The target was a Rieske domain-containing protein from Actinomycetes.

Target sequence: MLVLSFAVSGAGNCVTVEDMPYVYARSRLGSFVLPARCPHRGGPLHLATVEPDRARLVCPWHERASSVRRALSSGVPVVRNGNRATAVFPHEAGTPHHLTHRPLSADLAGKTLEDRS

Starting antibody Fv, with VH and VL each numbered sequentially: VH: EVQLVQSGAEVKKPGASVKVSCKASGYTFTNFVIHWVRQAPGQGLEWIGGIYPLESLIKYRQKFQGRVTMTADTSTSTVYMELSSLRSEDTAVYYCARKGRNVDEKNVIHALAVWGQGTLVTVSS VL: DVQVTQSPSSLSASVGDRVTITCRSSQSLVDDDGVLYLSWYLHKPGKAPQLLIYEASTRASGVPDRFSGSGSGTDFTLTISSLQPEDFATYYCMQDFGEPITFGQGTKVEIK

Predicted starting complex, target first:
């Protein structure tokens, strides 16, 4: 197993393991490690809007919705302490990985929804 | 209140470029795609493309690829759409628009709920 | 591309008439969660389009009860139960299921 520590926000908040980027999402439906690539077309899932009544993520371009249920159920075990997340990935120790930065949508960064259109 | 306010009418000659602005207010600018839609005289509505300001992620309808450029300025909460190599058939009213959020259900409204007032662009010799 | 086609292209009607406009999609607009990606707009010259109906049947905030939407899959209908003077306009359906976003060609509702 591969145990990695990375930032929850700011620099180093995106860990890429074998070409799959991951972020720590904080949403109204819970907190979890989220693959930052939409499964259908590879879109920026880390920028999704959370639809709480439908339990799903909608990418900014909204071609296809992605299930929060699947993200939660396939879950990478994770704990958070302050601005650090420690996650257990199903890869061998020594698997190549690197850290980058990806800004998160407000719905995935633990922020309150403010728009009422 | 959520508002989109566009720049004023433009008159251009064929071959020129035009840059239309759309200033957003009343919401967190970086959280929503701004779409661009136009209507030529006697024609229906036509989607041009959109921009997601947080990452400057952009999509263009294929027929405009290569002639349209969209940018966002987060410091002024303003998006811009520039259309180059103008032709007479580019004469239209250009709208910016945004999707809504359903306050009661807190879901995305999968429709263009908020519209700018429109910008007439006239291309004539 | 997903195409949507409206019928009729125009119609003449009197205040108080029931008006029905149809929109047909080249492919299904329902996703795996049952969400329908069809919306209806009202458009008057010199004004921005106004959202009337989203998700095929849900009225937008502030839209009068005389406007209703129905349909599923590929066939959708906008109904105005009793036409009012302010309802003479051009109506558009729009799909947002696939890229690019596409509109119907419009239905012009004119005073008889």
């Amino acid at each position: 197993m591969l145990v990695l520590s990375f930032a929850v926000s700011g620099a180093g908040n995106c860990v890429t393991v074998e070409d799959m980027p991951y972020v720590y999402a904080r949403s109204r439906l819970g907190s979890f490690v989220l693959p930052a690539r939409c499964p259908h077309r590879g879109g920026p899932l880390h920028l999704a809007t959370v639809e709480p009544d439908r339990a799903r993520l909608v990418c900014p371009w909204h071609e296809r919705a992605s299930s929060v249920r699947r993200a939660l159920s396939s879950g990478v075990p994770v704990v958070r302490n302050g601005n650090r997340a420690t996650a257990v990935f199903p890869h061998e120790a020594g698997t190549p990985h690197h850290l980058t930065h990806r800004p998160l949508s407000a719905d995935l960064a633990g922020k309150t929804l403010e728009d009422r259109s | 209140e959520v508002q989109l306010v566009q720049s004023g009418a433009e008159v251009k000659k064929p071959g020129a470029s035009v840059k239309v602005s759309c200033k957003a207010s009343g919401y967190t600018f970086t959280n929503f795609v701004i779409h661009w839609v136009r209507q030529a005289p006697g024609q229906g509505l036509e989607w041009i493309g959109g921009i997601y300001p947080l990452e400057s992620l952009i999509k263009y309808r294929q027929k405009f690829q290569g002639r349209v450029t969209m940018t966002a300025d987060t410091s002024t909460s303003t998006v811009y759409m520039e259309l180059s190599s103008l032709r007479s058939e580019d004469t239209a009213v250009y709208y910016c628009a945004r999707k809504g959020r359903n306050v009661d259900e807190k879901n995305v409204i999968h429709a263009l709920a908020v519209w700018g007032q429109g910008t007439l662009v006239t291309v004539s010799s | 591309d997903v195409q949507v086609t409206q019928s009729p292209s125009s119609l003449s009607a009197s205040v108080g008439d029931r008006v029905t406009i149809t929109c047909r999609s080249s492919q299904s607009l329902v996703d795996d969660d049952g969400v329908l990606y069809l919306s209806w707009y009202l458009h008057k010259p010199g004004k921005a389009p106004q959202l009337l109906i989203y998700e095929a049947s849900t009225r937008a905030s502030g839209v009068p009860d005389r406007f209703s939407g129905s349909g599923s899959g590929t066939d959708f209908t906008l109904t105005i139960s009793s036409l009012q003077p302010e309802d003479f306009a051009t109506y558009y359906c729009m799909q947002d299921f696939g890229e690019p976003i596409t509109f119907g060609q419009g239905t012009k509702v004119e005073i008889k």

All structures and outcomes here were predicted by computation, and none was measured in an experiment.

The first candidate paired VH E55→F with VH K59→Y, and predicted binding was diminished. In the parent, VH E55 lay against target L47 and P103, and VH K59 against target W61. The candidate could not be placed reliably on the target. Two rigid rings may have fitted less readily than the flexible side chains they replaced, but neither could be singled out. The starting design remained the parent.

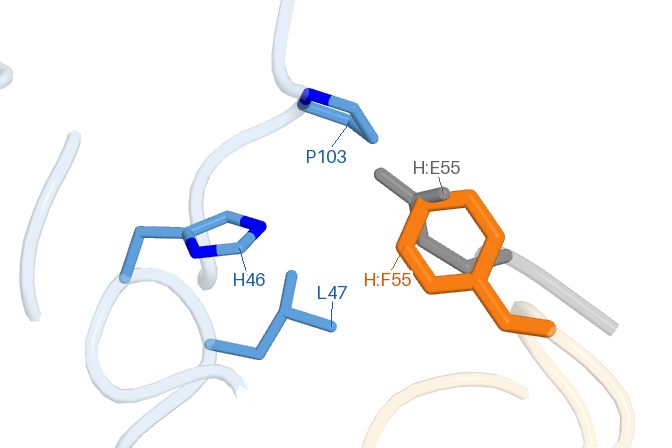
VH E55→F near target H46, L47 and P103, with the old side chain in gray, the new one in orange and target residues in blue. The close-ups each come from a single predicted structure, whose polar contacts are dashed; the text follows the consensus of the predictions, so the two can differ.

With VH V33→Y and VL V35→E in place, predicted binding fell sharply. VH V33 had rested on target P60 and W61, and VL V35 on target R54. No dependable binding geometry emerged. A tyrosine could have crowded the nonpolar patch that accommodated valine, although the VL mutation might equally have been responsible. Both were dropped.

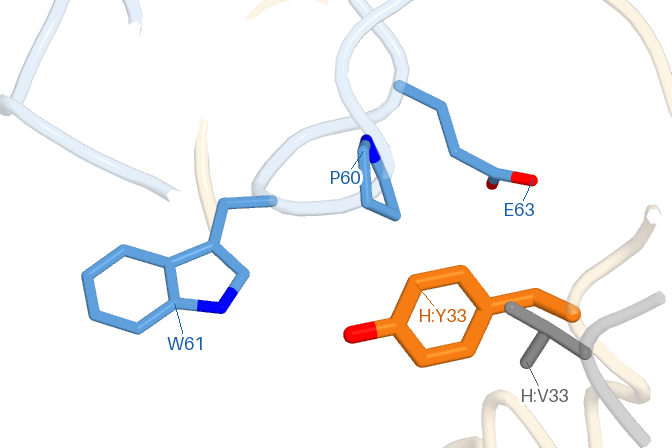
VH V33→Y beside target P60, W61 and E63.

Checked in silico, VH V108→K with VL E55→W looked like a major downgrade. VH V108 had touched target T49 and E51, with a backbone hydrogen bond to the latter, while VL E55 had formed a salt bridge with target R54. The candidate's placement was uncertain, but tryptophan could not have supplied that charge pairing, which plausibly contributed. The parent was kept.

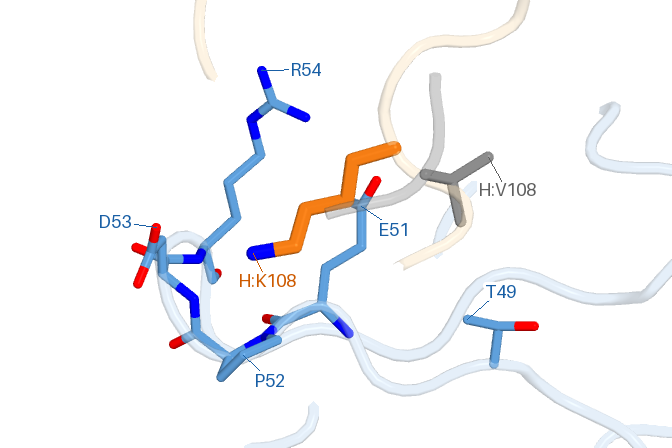
VH V108→K, laid onto the parent's pose, with target T49, E51, P52, D53 and R54.

The combination of VH N107→H and VL D33→G was predicted to be strongly unfavorable. VH N107 had sat against target E51, and VL D33 had made a salt bridge with target R56. Glycine removed that carboxylate and may also have loosened CDR-L1, though there was no trustworthy model of the complex in which to check this. Neither mutation went forward.

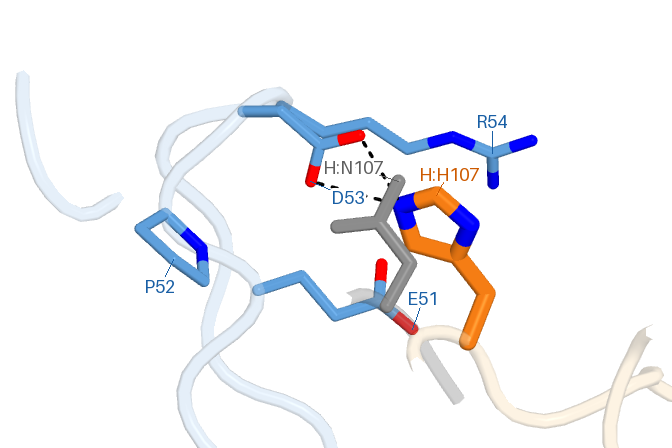
VH N107→H alongside target E51, P52, D53 and R54.

Compared with the parent, the candidate carrying VH I58→T and VH V108→L showed a gain in predicted affinity. VH position 58 only grazed target W61, before and after. In CDR-H3, VH L108 kept the backbone hydrogen bond to target E51, although the valine's packing was no longer seen in this model. These contacts did not explain the gain or reveal which mutation supplied it. Both entered the new parent.

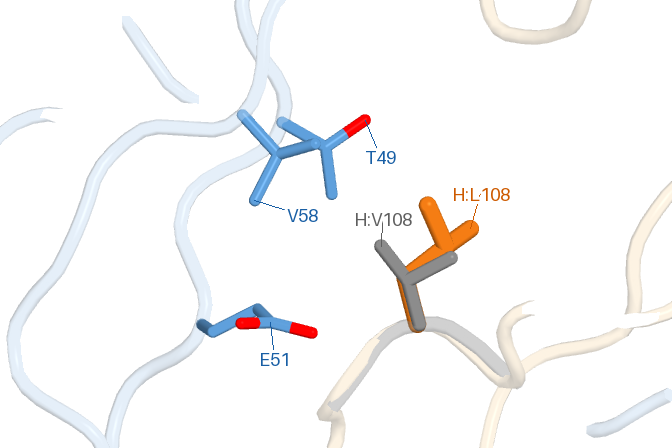
VH V108→L with target T49, E51 and V58.

Were the binder to take on VH E105→T and VL D96→L, the prediction ran, binding would improve. VH E105 had held its negative charge close to target D53, and threonine kept the contact without the charge, probably easing a repulsion. VL D96 had only brushed target H62, and its replacement found no steady partner. Elsewhere, VL E99 gained contact with target W61. Credit could not be divided between the mutations, and both were carried forward.

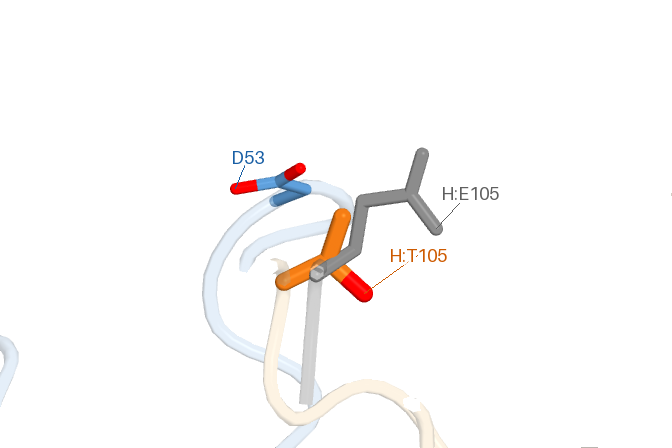
VH E105→T next to target D53.

Next VL V35→Y was examined, and modelled binding was diminished by it. Valine had touched only target R54, whereas tyrosine hydrogen-bonded to that arginine and lay against both it and target R56. VH H110 also gained contact with target V58. The added contacts left the decline unexplained, a reminder that a busier interface need not be a better one. Valine stayed.

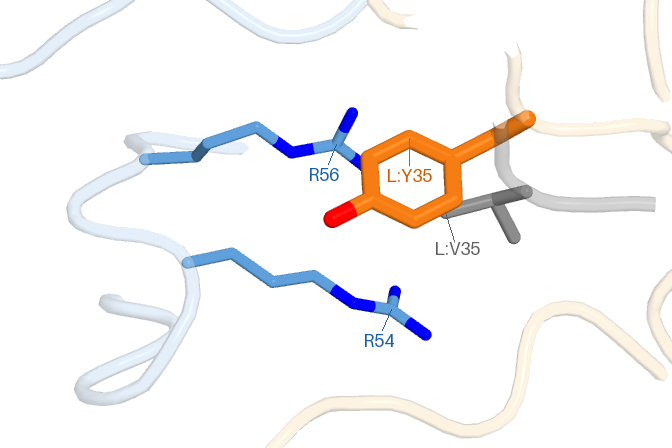
VL V35→Y with target R54 and R56.

With VH Y52→H in place, predicted binding rose. This CDR-H2 tyrosine had contacted target L47, P60 and W61 and hydrogen-bonded to the backbone of target L47. Histidine retained only the packing against target L47 and P60. The gain belonged to this mutation alone, yet the contacts offered no clear cause; perhaps the smaller ring sat more comfortably. This candidate became the parent.

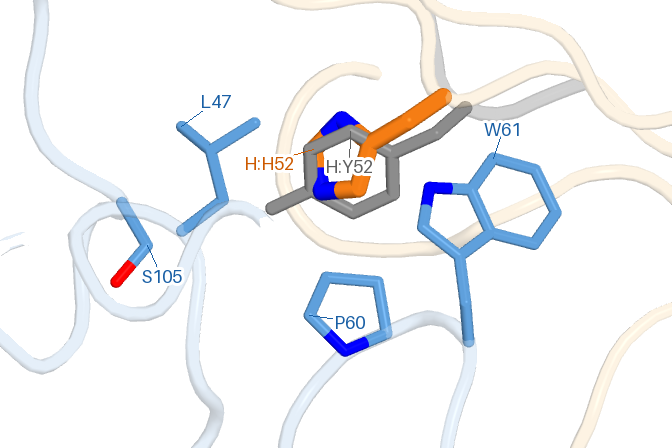
VH Y52→H among target L47, P60, W61 and S105.

In silico, VL V35→G looked like a large step down. Glycine gave up the valine's contact with target R54, and nearby VL Y37 lost its hydrogen bond to target R56. Since tyrosine had also done worse than valine here, the position seemed to suit a compact side chain, enough to meet the arginine and support the loop. The mutation was discarded.

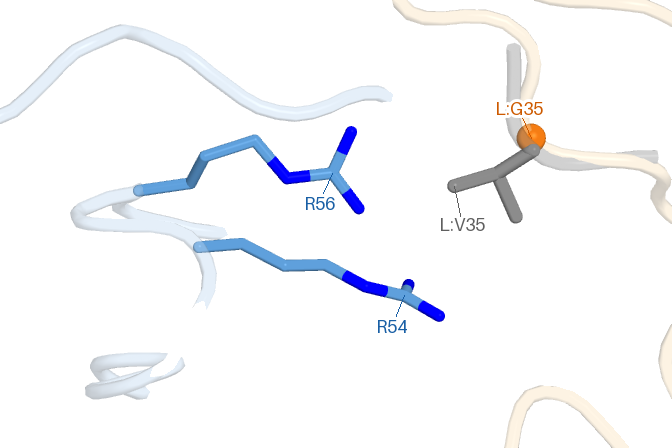
VL V35→G near target R54 and R56.

Together, VH N31→L and VH H110→R were computed to be highly unfavorable. VH L31 traded a hydrogen bond to the backbone of target A106 for packing against target T49 and D107. VH H110 had hydrogen-bonded to target E51 and E63 and touched target V58. Arginine formed a salt bridge with target E51, but brought positive charge close to target R54 and R56.

The light chain's contacts changed too: VL V35 lost target R54, VL Y37 lost its bond to target R56, and VL E99 lost target W61, while VL F97 gained target R64. Repulsion among the arginines was a plausible cause, though the paired mutations prevented a firm assignment. The parent stood.

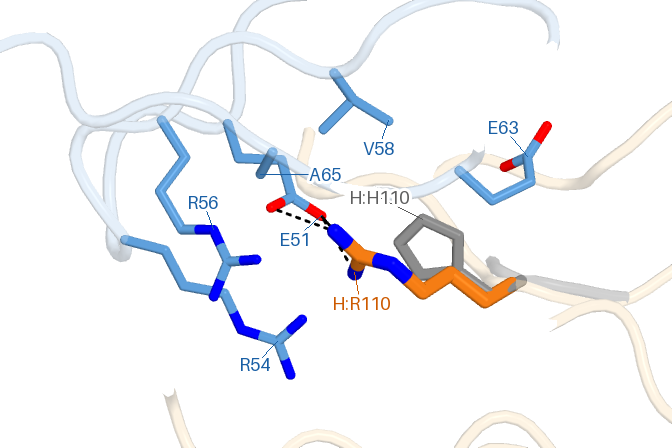
VH H110→R amid target E51, R54, R56, V58, E63 and A65.

Relative to the parent, the candidate carrying VH N107→H alone showed a loss of predicted affinity. Asparagine had touched target E51 and hydrogen-bonded to the backbone of target D53. Histidine spread across target E51, P52 and D53 without that bond. VH T28 and VH N31 gained bonds to the backbone at the target's C-terminus, but VH N31, VH L54 and VH R101 lost their respective contacts with target A106, L104 and V50. The ring apparently disturbed interactions well beyond its own site, and it was not retained. Its earlier pairing with VL D33→G had cost more, suggesting that the aspartate mattered too, although the parents differed.

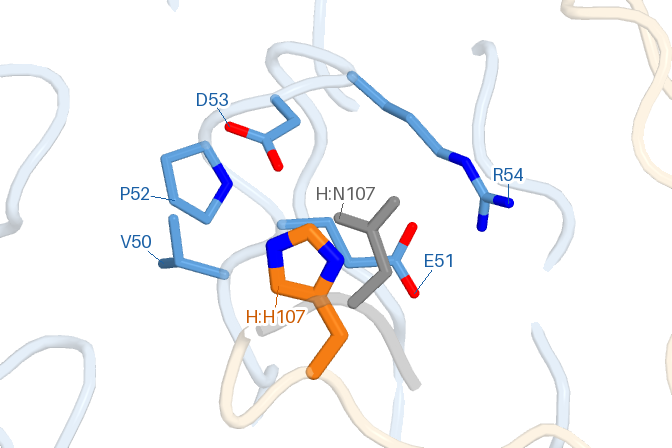
VH N107→H with target V50, E51, P52, D53 and R54.

Were the binder to adopt VH N107→Y and VL V35→Y, the expected result would be a large loss of binding. VH Y107 lay along target E51 through R54, keeping the bond to the backbone of target D53 and adding another to that residue, while VL Y35 only skimmed target R54 and R56. The binder shifted on the target. VH R101 lost its bond to the backbone of target V50 and its salt bridge with target D107, and VH N31 lost its bond to target A106. New contacts with target R64, R116 and S117 apparently did not compensate, and both mutations were set aside.

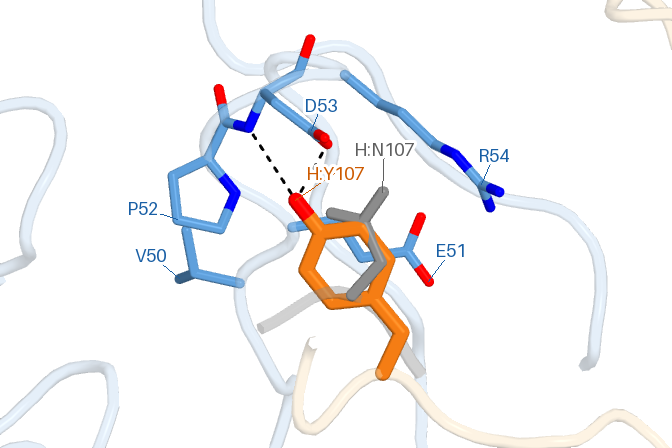
VH N107→Y beside target V50, E51, P52, D53 and R54.

When VH K106→Q was examined, predicted binding was essentially unaffected. Glutamine rested on target P52 as lysine had, suggesting that the contact did not depend on a positive charge. The parent kept its lysine.

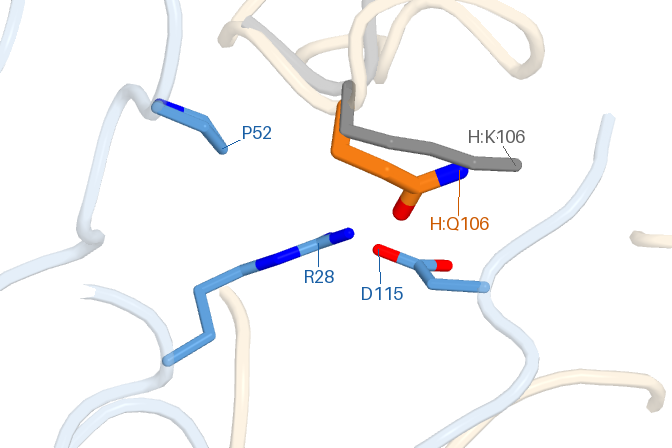
VH K106→Q near target R28, P52 and D115.

With VH T105→K and VH K106→L in place, computed binding stayed about level. VH K105 touched target D53 without forming a salt bridge, and VH L106 kept the contact with target P52 while also reaching target L113. This stretch of CDR-H3 seemed tolerant, and placing an opposite charge near the aspartate brought no evident benefit in this pairing. Neither mutation was adopted.

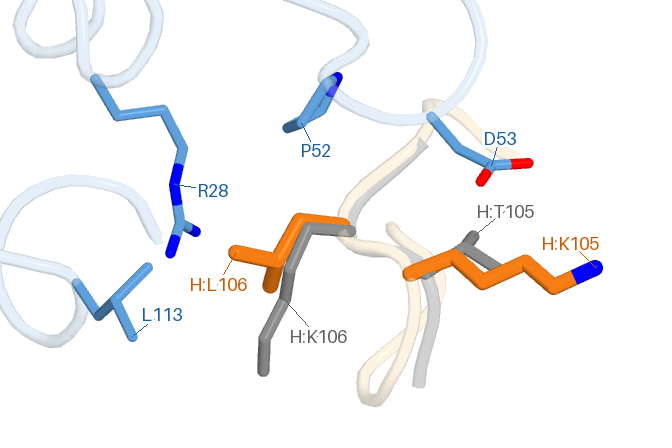
VH K106→L and VH T105→K with target R28, P52, D53 and L113.

Checked computationally, VH E55→L with VL E55→Q looked like a severe downgrade. VH L55 still met target P103 but could not make the glutamate's hydrogen bond to target H46. VL Q55 made only glancing contact with target R54, where there had been a salt bridge. VH L54 also lost target L104, while VH N31 gained a hydrogen bond to target D107. Losing either carboxylate could have driven the decline, and the parent was retained.

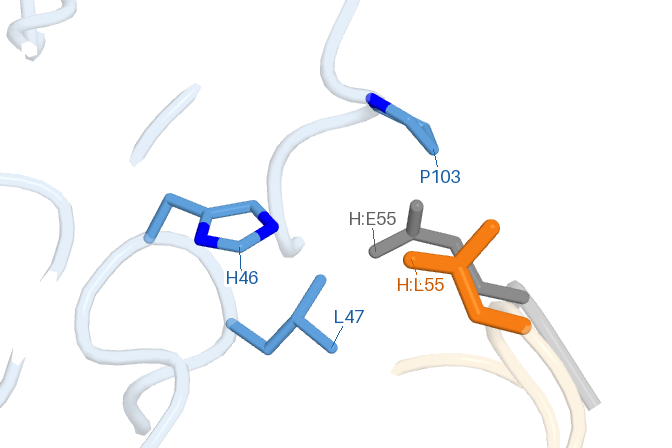
VH E55→L alongside target H46, L47 and P103.

The best design overall carried VH Y52→H, VH I58→T, VH E105→T, VH V108→L and VL D96→L. It was predicted to bind far better than the start, with moderate confidence in the modelled interface.

Final design: VH: EVQLVQSGAEVKKPGASVKVSCKASGYTFTNFVIHWVRQAPGQGLEWIGGIHPLESLTKYRQKFQGRVTMTADTSTSTVYMELSSLRSEDTAVYYCARKGRNVDTKNLIHALAVWGQGTLVTVSS VL: DVQVTQSPSSLSASVGDRVTITCRSSQSLVDDDGVLYLSWYLHKPGKAPQLLIYEASTRASGVPDRFSGSGSGTDFTLTISSLQPEDFATYYCMQLFGEPITFGQGTKVEIK

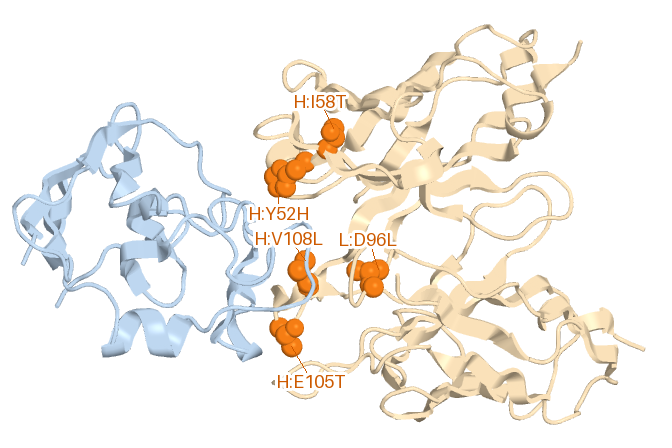
The whole final complex, with the target in pale blue, the binder in pale orange and side chains that differ from the start as orange spheres.

The predictions favored a binder that met target R54 and R56 with acidic side chains at VL 31, 33 and 55, supported by a compact VL V35 and a hydrogen-bonding VL Y37. On the more nonpolar surface formed by target P44, L47, P60, W61, P103 and L104, the best design used modestly sized side chains: VH V33, VH L54, VH L57 and VH H52, which was preferred to tyrosine. Alongside them, VH E55 bonded to target H46 and VH K59 lay against target W61.

In CDR-H3, the favored arrangement paired VH K99 with target E63 and VH R101 with target D107, while VH N107, the backbone of VH L108 and VH H110 supplied hydrogen bonds around target E51, D53 and E63. Many of these roles were inferred from contacts or paired mutations rather than isolated. VH 105 and 106 allowed more variety, though an acid facing target D53 seemed best avoided. The predictions also argued against aromatic rings at VH 107, glycine or tyrosine at VL 35 and, less certainly, arginine at VH 110 or removal of the acids facing the target's arginines. Above all, they favored preserving the established hydrogen bonds and charge pairs over adding bulk for extra contact.